Mutating a nanobody against a DUF4031 domain-containing protein

The target was a DUF4031 domain-containing protein from Actinomycetes, with this sequence: MTVYVDDMRRRANLTGRPARWSHLMADGPYAHDQLMQAALDLGLRPEWIQHEGTHREHFDVTETVRQCAIAAGIAEPISYPRQTGELLARKRITHLDTQETR

The starting binder was a nanobody of 121 residues: QVQLVESGGRLVQTGGSLRLSCAASGDIDGIVYIGWFRQAPGKEREFVAAINLSNGKTYYADSVAGRFTISRDNAKNTVALQMNSLKPEDTAIYYCAAYVPSTVRPQTDYWGQGTQVTVSS

Folding the sequences together gives this model.
């Protein structure tokens, strides 16, 4: 499974810092297509993608959508900010490698 | 605008059953999910169950799987939560929630006012 959803919205509620969404992301060689398919399966619109074409591309999801994604096995839960940051770091390295050959 | 009204919460004994209803009104054509969350005093609100209105798929928290069933009454845009084998730890205010995608903003959840469920020993 290469699709992940973090807990920034839930974490923010616990700490009192306002956050409206969590992040749905994917990694691996098919990350964009898998992210897009996960979003469509969850009823999100394709045009809501953020930072498309970069290693940071993601969808913002509400707590209802986050919980449905986890319950359906569409996304694996990860912790904000540590695991989210680790994921972004891996994706940045892969993105830079593909740019260097062109 | 979406309005959600819960009903059916009451006092029941351990092992009992209870059926909650959530009636949606207003701009209901855009609702993709209707579901239930619950909150006991001093605890954070937790997910219970949801149904995707476009394909009928259902989703359950592990703590209620096999005991609770979410269903849709198509004639009334009403979603029901059948709760069987109730335990004292199911005691909470139960909130209906609706996920509505929006073309102006990415998405939002709407919430009802809540209905109290109390499970006695």
């Amino acid at each position: 499974m290469t699709v992940y959803v973090d807990d920034m919205r839930r974490r923010a509620n616990l700490t009192g810092r306002p956050a409206r969404w969590s992040h749905l992301m994917a990694d691996g060689p098919y990350a964009h297509d898998q992210l897009m398919q996960a979003a469509l399966d969850l009823g999100l619109r394709p045009e809501w993608i953020q930072h498309e074409g970069t290693h940071r591309e993601h969808f913002d999801v509400t707590e209802t959508v986050r919980q449905c994604a986890i319950a359906a096995g569409i996304a694996e839960p990860i912790s904000y900010p540590r695991q989210t940051g680790e994921l972004l770091a891996r994706k940045r390295i892969t993105h830079l490698d593909t740019q260097e050959t062109r | 605008q979406v309005q959600l009204v819960e009903s059916g919460g009451r006092l029941v004994q351990t092992g009992g059953s209870l059926r909650l209803s959530c009636a949606a009104s207003g701009d209901i054509d855009g609702i993709v999910y209707i579901g239930w969350f619950r909150q006991a005093p001093g605890k954070e609100r937790e997910f219970v169950a949801a149904i995707n209105l476009s394909n009928g798929k259902t989703y359950y928290a592990d703590s209620v799987a096999g005991r609770f069933t979410i269903s849709r009454d198509n004639a009334k845009n009403t979603v029901a939560l059948q709760m069987n084998s109730l335990k004292p730890e199911d005691t909470a205010i139960y909130y209906c929630a609706a996920y509505v995608p929006s073309t102006v903003r990415p998405q939002t959840d709407y919430w009802g006012q809540g209905t109290q469920v109390t499970v006695s020993s």

Residues are numbered sequentially along each chain, without an antibody numbering scheme. All structures and outcomes here were predicted by a model, and none was tested in an experiment.

The site on the target centred on T62 and the helical stretch from E63 to A72. Around it lay L42, L44, the tryptophans W21 and W48, and the arginines R9 and R10.

In the starting nanobody, Y33 of CDR1 hydrogen-bonded to the backbone of target L42 and packed against L42, T64 and C68. Binder F37, F47 and Y59 lay along the target helix, and framework E44 formed a salt bridge with target R10. In CDR3, Y99 covered target L44, T62, T64 and V65, P101 and Q107 met W48, P106 met W21, and D109 hydrogen-bonded to T62 and T64. Every mutation was made in the nanobody, and each mutant was compared with the parent, meaning the best design up to that point.

The first mutant, Y59W+Y99W+P101Y, was predicted to be severely damaging. In the parent, Y59 of CDR2 rested on target C68 and A72, while Y99 and P101 covered the surface from the helix to W48. The mutant could not be placed reliably on the target. Three larger side chains may have crowded the interface, though none can be blamed individually.

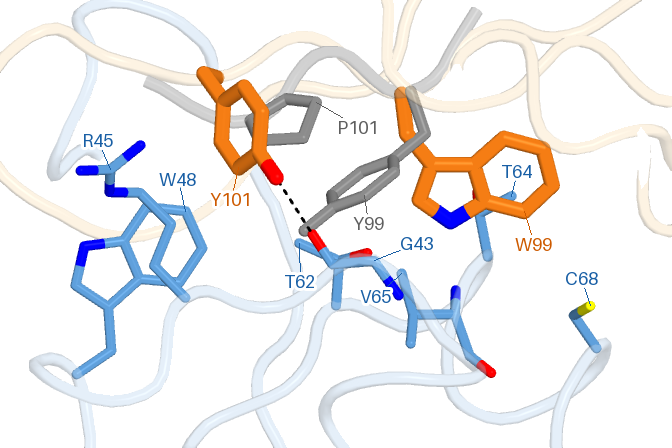
Y99W and P101Y near target W48, T62, T64 and V65, with old side chains in gray, new ones in orange and target residues in blue. The close-ups each come from a single predicted structure, whose polar contacts are dashed; the discussion ignores those that don't recur across predictions.

T103Y, in CDR3, was superior by the score. The threonine had only grazed target R45, whereas the tyrosine packed against it. An aromatic ring offers a broad face to an arginine side chain, which plausibly accounts for the gain. This mutant became the parent.

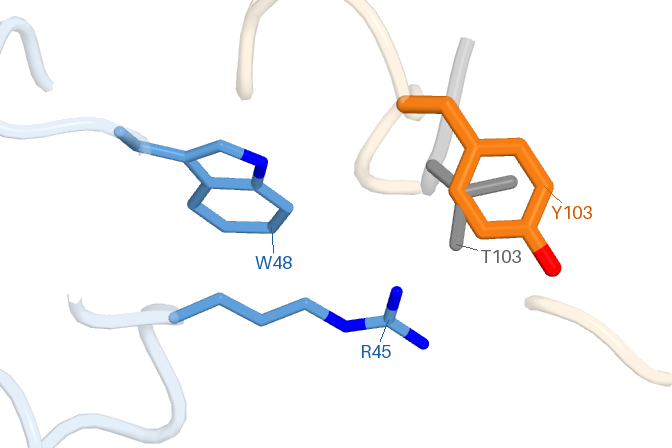
T103Y beside target R45 and W48.

Y33H+P101I came out far inferior by the score. It altered both the tyrosine bonded to the backbone of target L42 and the proline resting on W48, and the model found no convincing arrangement of the complex. Histidine offers less surface than tyrosine, and a branched isoleucine could reshape CDR3, but this pair could not separate the two effects.

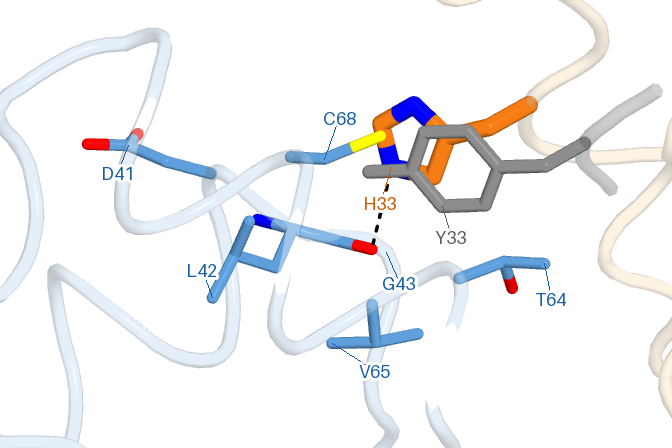
Y33H among target L42, T64, V65 and C68.

Q107P was predicted to be advantageous. In the parent, this CDR3 glutamine made only glancing contact with target W21, D60 and T62, and proline packed against all three. Its compact ring probably fitted that surface better and may have stiffened the loop. Although binder Y33 lost its packing on target V65, and Y103 its packing on R45, Q107P was carried forward alongside T103Y.

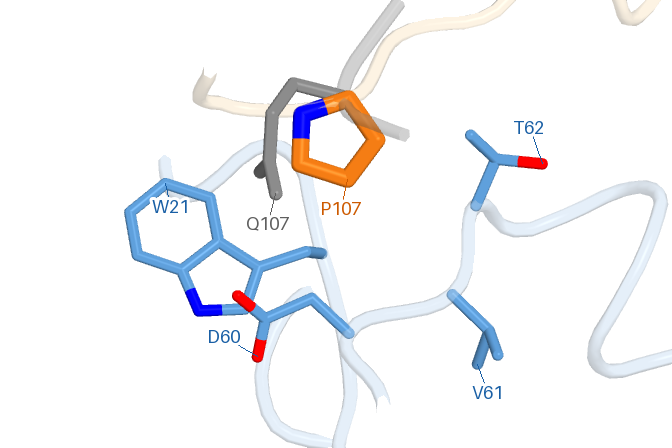
Q107P beside target W21, D60, V61 and T62.

V104R was predicted to be tolerated, leaving the score about level. Neither valine nor arginine at this CDR3 position held a steady contact with the target, so the new charge apparently had no partner. Binder E44 gained packing on target L14 without evident benefit, and the parent was retained.

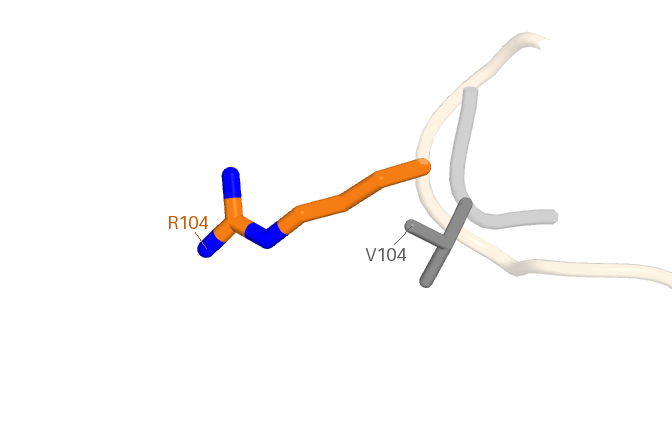
V104R, with no target residue close enough to be drawn.

For A50G+P101I+R105Y, the prediction was heavy damage. Binder A50 in CDR2 had just brushed target C68, R105 had brushed W48, Q50 and D60, and P101 had packed on W48. No dependable placement emerged for the mutant. P101I had now appeared in two large losses, making it a suspect, though both times it had company.

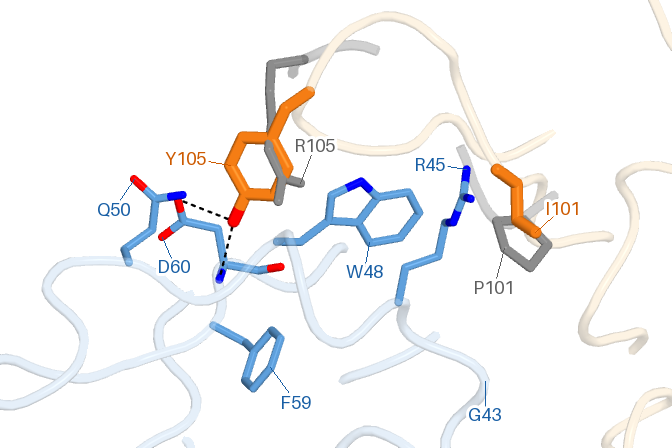
R105Y and P101I near target R45, W48, Q50 and D60.

The single mutation A97Q was far inferior by the score. This alanine, at the base of CDR3, had scarcely touched target T64, yet with glutamine the model could no longer position the nanobody with confidence. The likely reason is a lack of room for a longer, polar side chain. A residue can make very little contact and still need to be small.

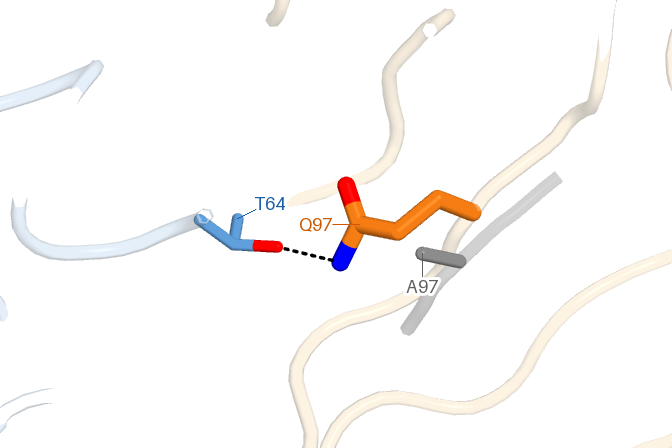
A97Q next to target T64.

Y33G+P101N+T108N was predicted to be strongly damaging. Glycine removed the hydrogen bond and all the packing that Y33 had supplied. In CDR3, N101 still lay against target W48, and N108, like the threonine before it, made only faint contact. The nanobody shifted, gaining a hydrogen bond from its N52 to the backbone of target L40 and more packing through F47, while F37, Y59 and Y99 each lost some. The missing Y33 ring is the most obvious explanation, although it was not isolated.

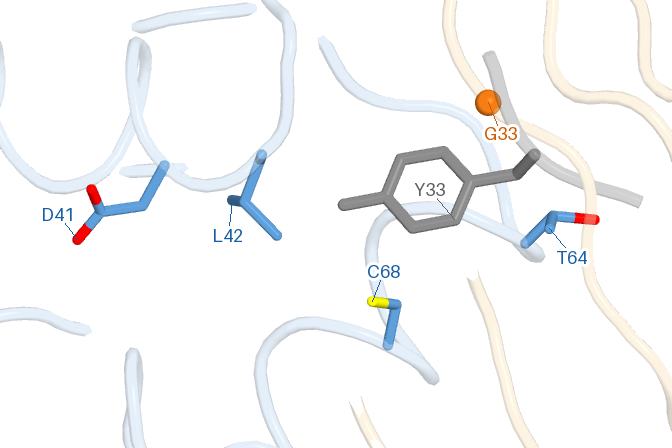
Y33G near target D41, L42, T64 and C68.

K57R+Y99D proved superior by the score. Position 57 in CDR2 stayed at the fringe, with arginine lightly touching target D41 and A72. At position 99, the tyrosine's broad packing gave way to an aspartate that hydrogen-bonded to and packed against target T62, whose hydroxyl is a natural partner for a carboxylate. The nanobody shifted, and its D109 gave up hydrogen bonds to target T62 and T64 while forming a salt bridge with R9. Binder Y33 regained target V65, and Y59 lost A71. The new polar pairings may have outweighed the lost packing, but the credit belongs to the two mutations together, and both entered the parent.

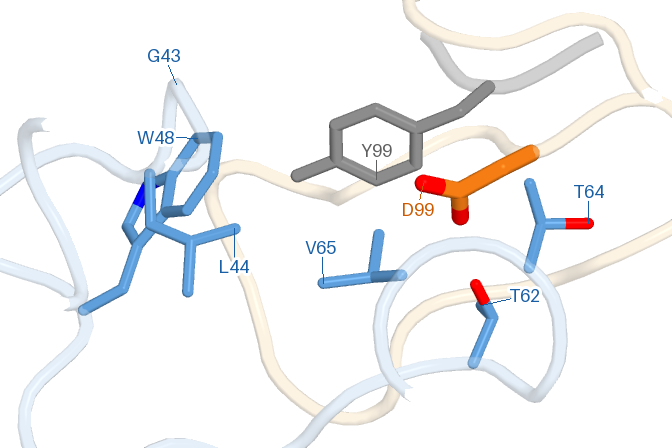
Y99D among target L44, W48, T62, T64 and V65.

P101A+Y103P+P107L, all in CDR3, was predicted to be advantageous. Alanine preserved the packing on target W48. Y103, which by then also rested on W48, became a proline that only skimmed R45. L107 packed against target L44 and W48, a hydrophobic pair well suited to leucine, whereas P107 had faced W21 and D60 through T62. The backbone of binder R105 gained a hydrogen bond to W48, P106 gained packing on it, and E44 reached target L14, though F37 lost Q67. The loop seems to have settled more closely around the tryptophan. All three mutations were kept, replacing both of the earliest gains.

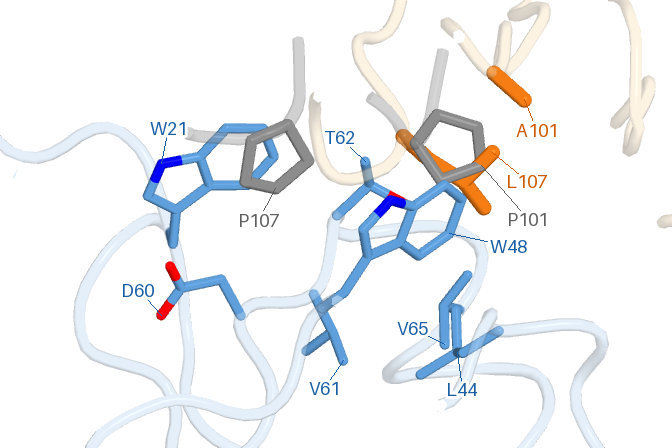
P107L and P101A near target W21, L44, W48 and T62.

With Y33K, the score was far inferior to the parent's. Tyrosine had bonded to the backbone of target L42 and packed against L42, T64, V65 and C68, while the lysine mutant gave no trustworthy model of the complex. A flexible, charged chain is probably a poor substitute for a ring on this largely nonpolar patch.

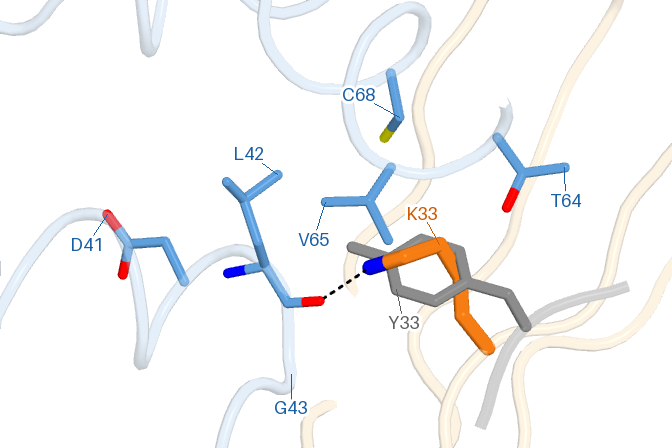
Y33K among target L42, T64, V65 and C68.

L107G+D109E was predicted to be highly damaging. Glycine gave up the leucine's packing on target L44 and W48. The longer glutamate kept contact with target T62 and hydrogen-bonded to the backbone of E63 and T64, but lacked the aspartate's salt bridge with R9. Binder E44 also lost target R10 and L14, and R105 exchanged its backbone hydrogen bond to W48 for a salt bridge with D60. The new polar contacts apparently could not make up for these losses.

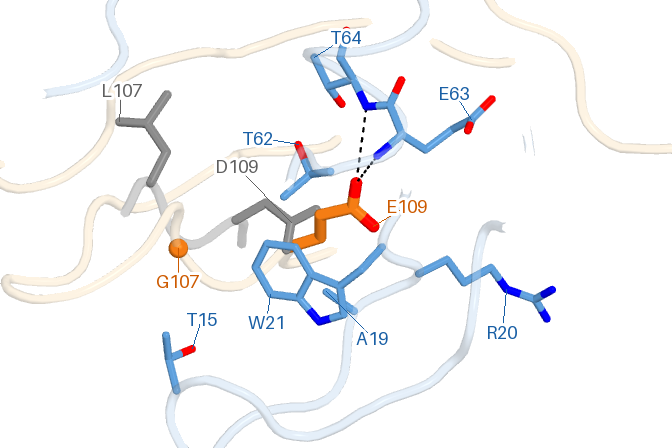
D109E and L107G near target W21, T62, E63 and T64.

I28T+A101G+V104K was predicted to be tolerated, with essentially no change in the score. Position 28 in CDR1 had no stable target contact before or after, and K104 only brushed target W48. Glycine lost the alanine's packing on W48, but the backbones of binder S102 and P103 gained hydrogen bonds to that tryptophan, and T108 packed on W21. These changes may have offset one another, and the parent stayed as it was.

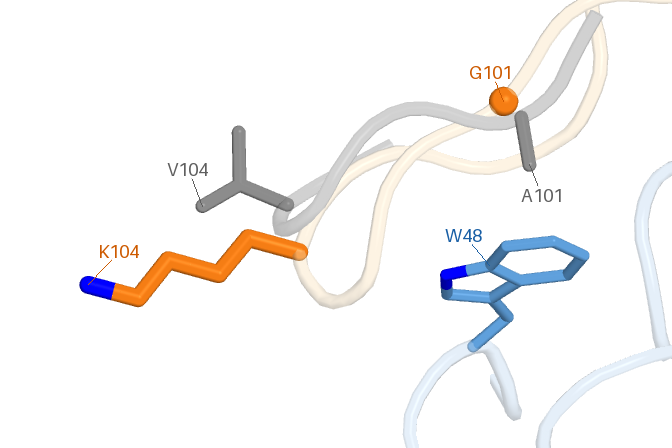
A101G and V104K near target W48.

Y33N+L107E was inferior by a wide margin. Asparagine lost the hydrogen bond to target L42 and barely reached L42, T64 and V65. Glutamate left the L44 and W48 patch and merely grazed W21, and binder R105 lost its backbone bond to W48. Binder F37 regained target Q67, but two nonpolar surfaces had lost their partners, and either loss could have contributed.

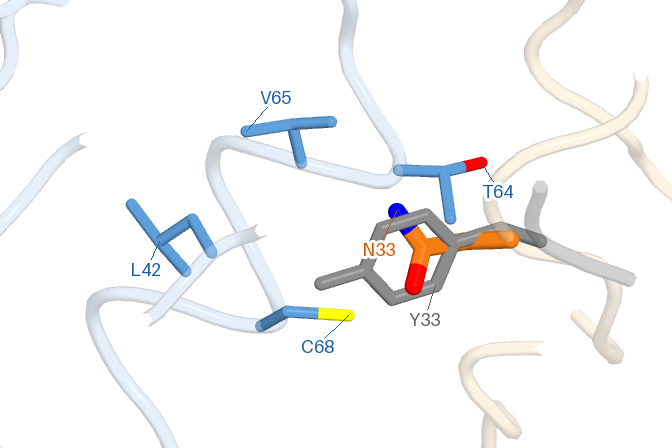
Y33N near target L42, T64, V65 and C68.

The model predicted severe damage from N52H+D99A+L107P. Position 52 in CDR2 remained in faint contact with target L42 and G43, and P107 still packed on L44 and W48. A99 packed on target T64 but could not supply the hydrogen bond to T62. Binder D109 bonded to T62 and the E63 backbone instead, losing its salt bridge with R9, and R105 lost its bond to W48. This suggests that the two aspartates worked as a pair, although D99A was not tried alone.

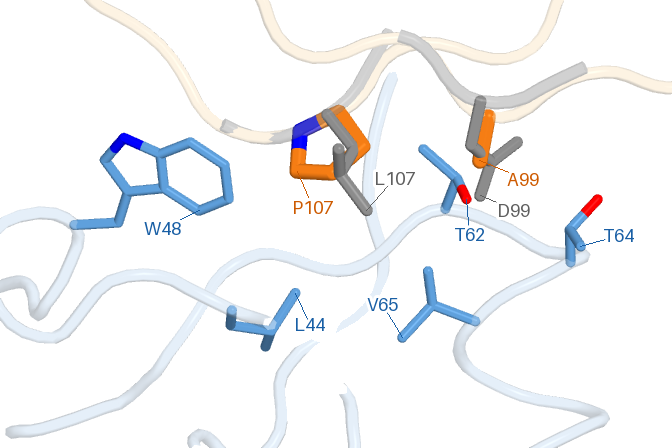
L107P and D99A near target L44, W48, T62 and T64.

Y33H on its own was predicted to be tolerated, scoring about the same as the parent. Histidine kept the hydrogen bond to the backbone of target L42, though its packing shrank to T64. Binder V32 gained contact with target G43, and F37 with Q67. A ring able to donate that bond therefore seemed sufficient. This casts more suspicion on P101I in the earlier Y33H+P101I mutant, although the parent was different then. Tyrosine was retained.

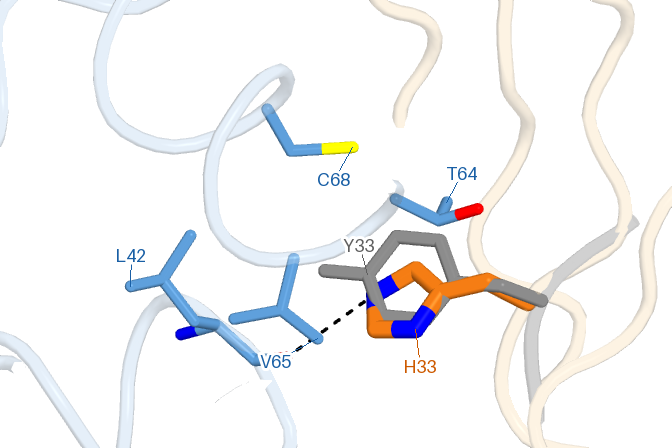
Y33H beside target L42, T64, V65 and C68.

The best design overall differed from the start by K57R+Y99D+P101A+T103P+Q107L. It was far superior to the starting nanobody by the score, and its interface was predicted with confidence.

Its sequence was: QVQLVESGGRLVQTGGSLRLSCAASGDIDGIVYIGWFRQAPGKEREFVAAINLSNGRTYYADSVAGRFTISRDNAKNTVALQMNSLKPEDTAIYYCAADVASPVRPLTDYWGQGTQVTVSS

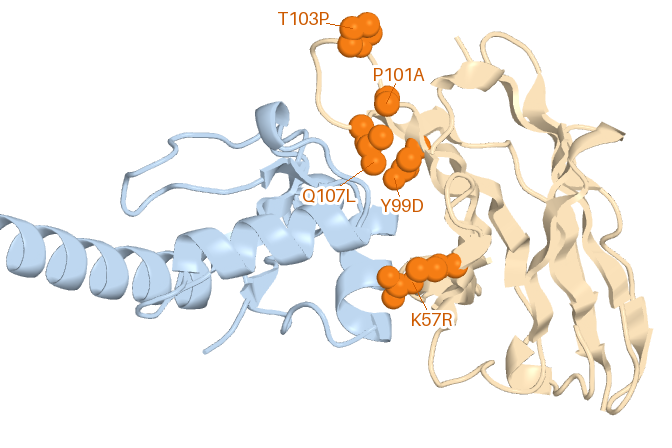
The whole final complex, with the target in pale blue, the binder in pale orange and the side chains that differ from the start as orange spheres.

For this target, the predictions favor a ring at binder position 33, tyrosine or histidine, that can hydrogen-bond to the backbone of target L42. They favor aspartates at 99 and 109, paired with target T62 and R9, and a CDR3 that wraps target W48 with a small residue at 101, the backbone of R105, P106 and a leucine at 107 that also reaches L44. Binder F37, F47 and Y59 lined the target helix and E44 paired with R10, though none of these was mutated alone. Position 104 accepted a positive charge without gain.

The clearest things to avoid are lysine at 33 and glutamine in place of the small alanine at 97, each predicted to be severely damaging by itself. With less certainty, because they came in combinations, the predictions also disfavor glycine or asparagine at 33, bulky residues at 101, glycine or glutamate at 107, and alanine at 99 or glutamate at 109 in place of the aspartates.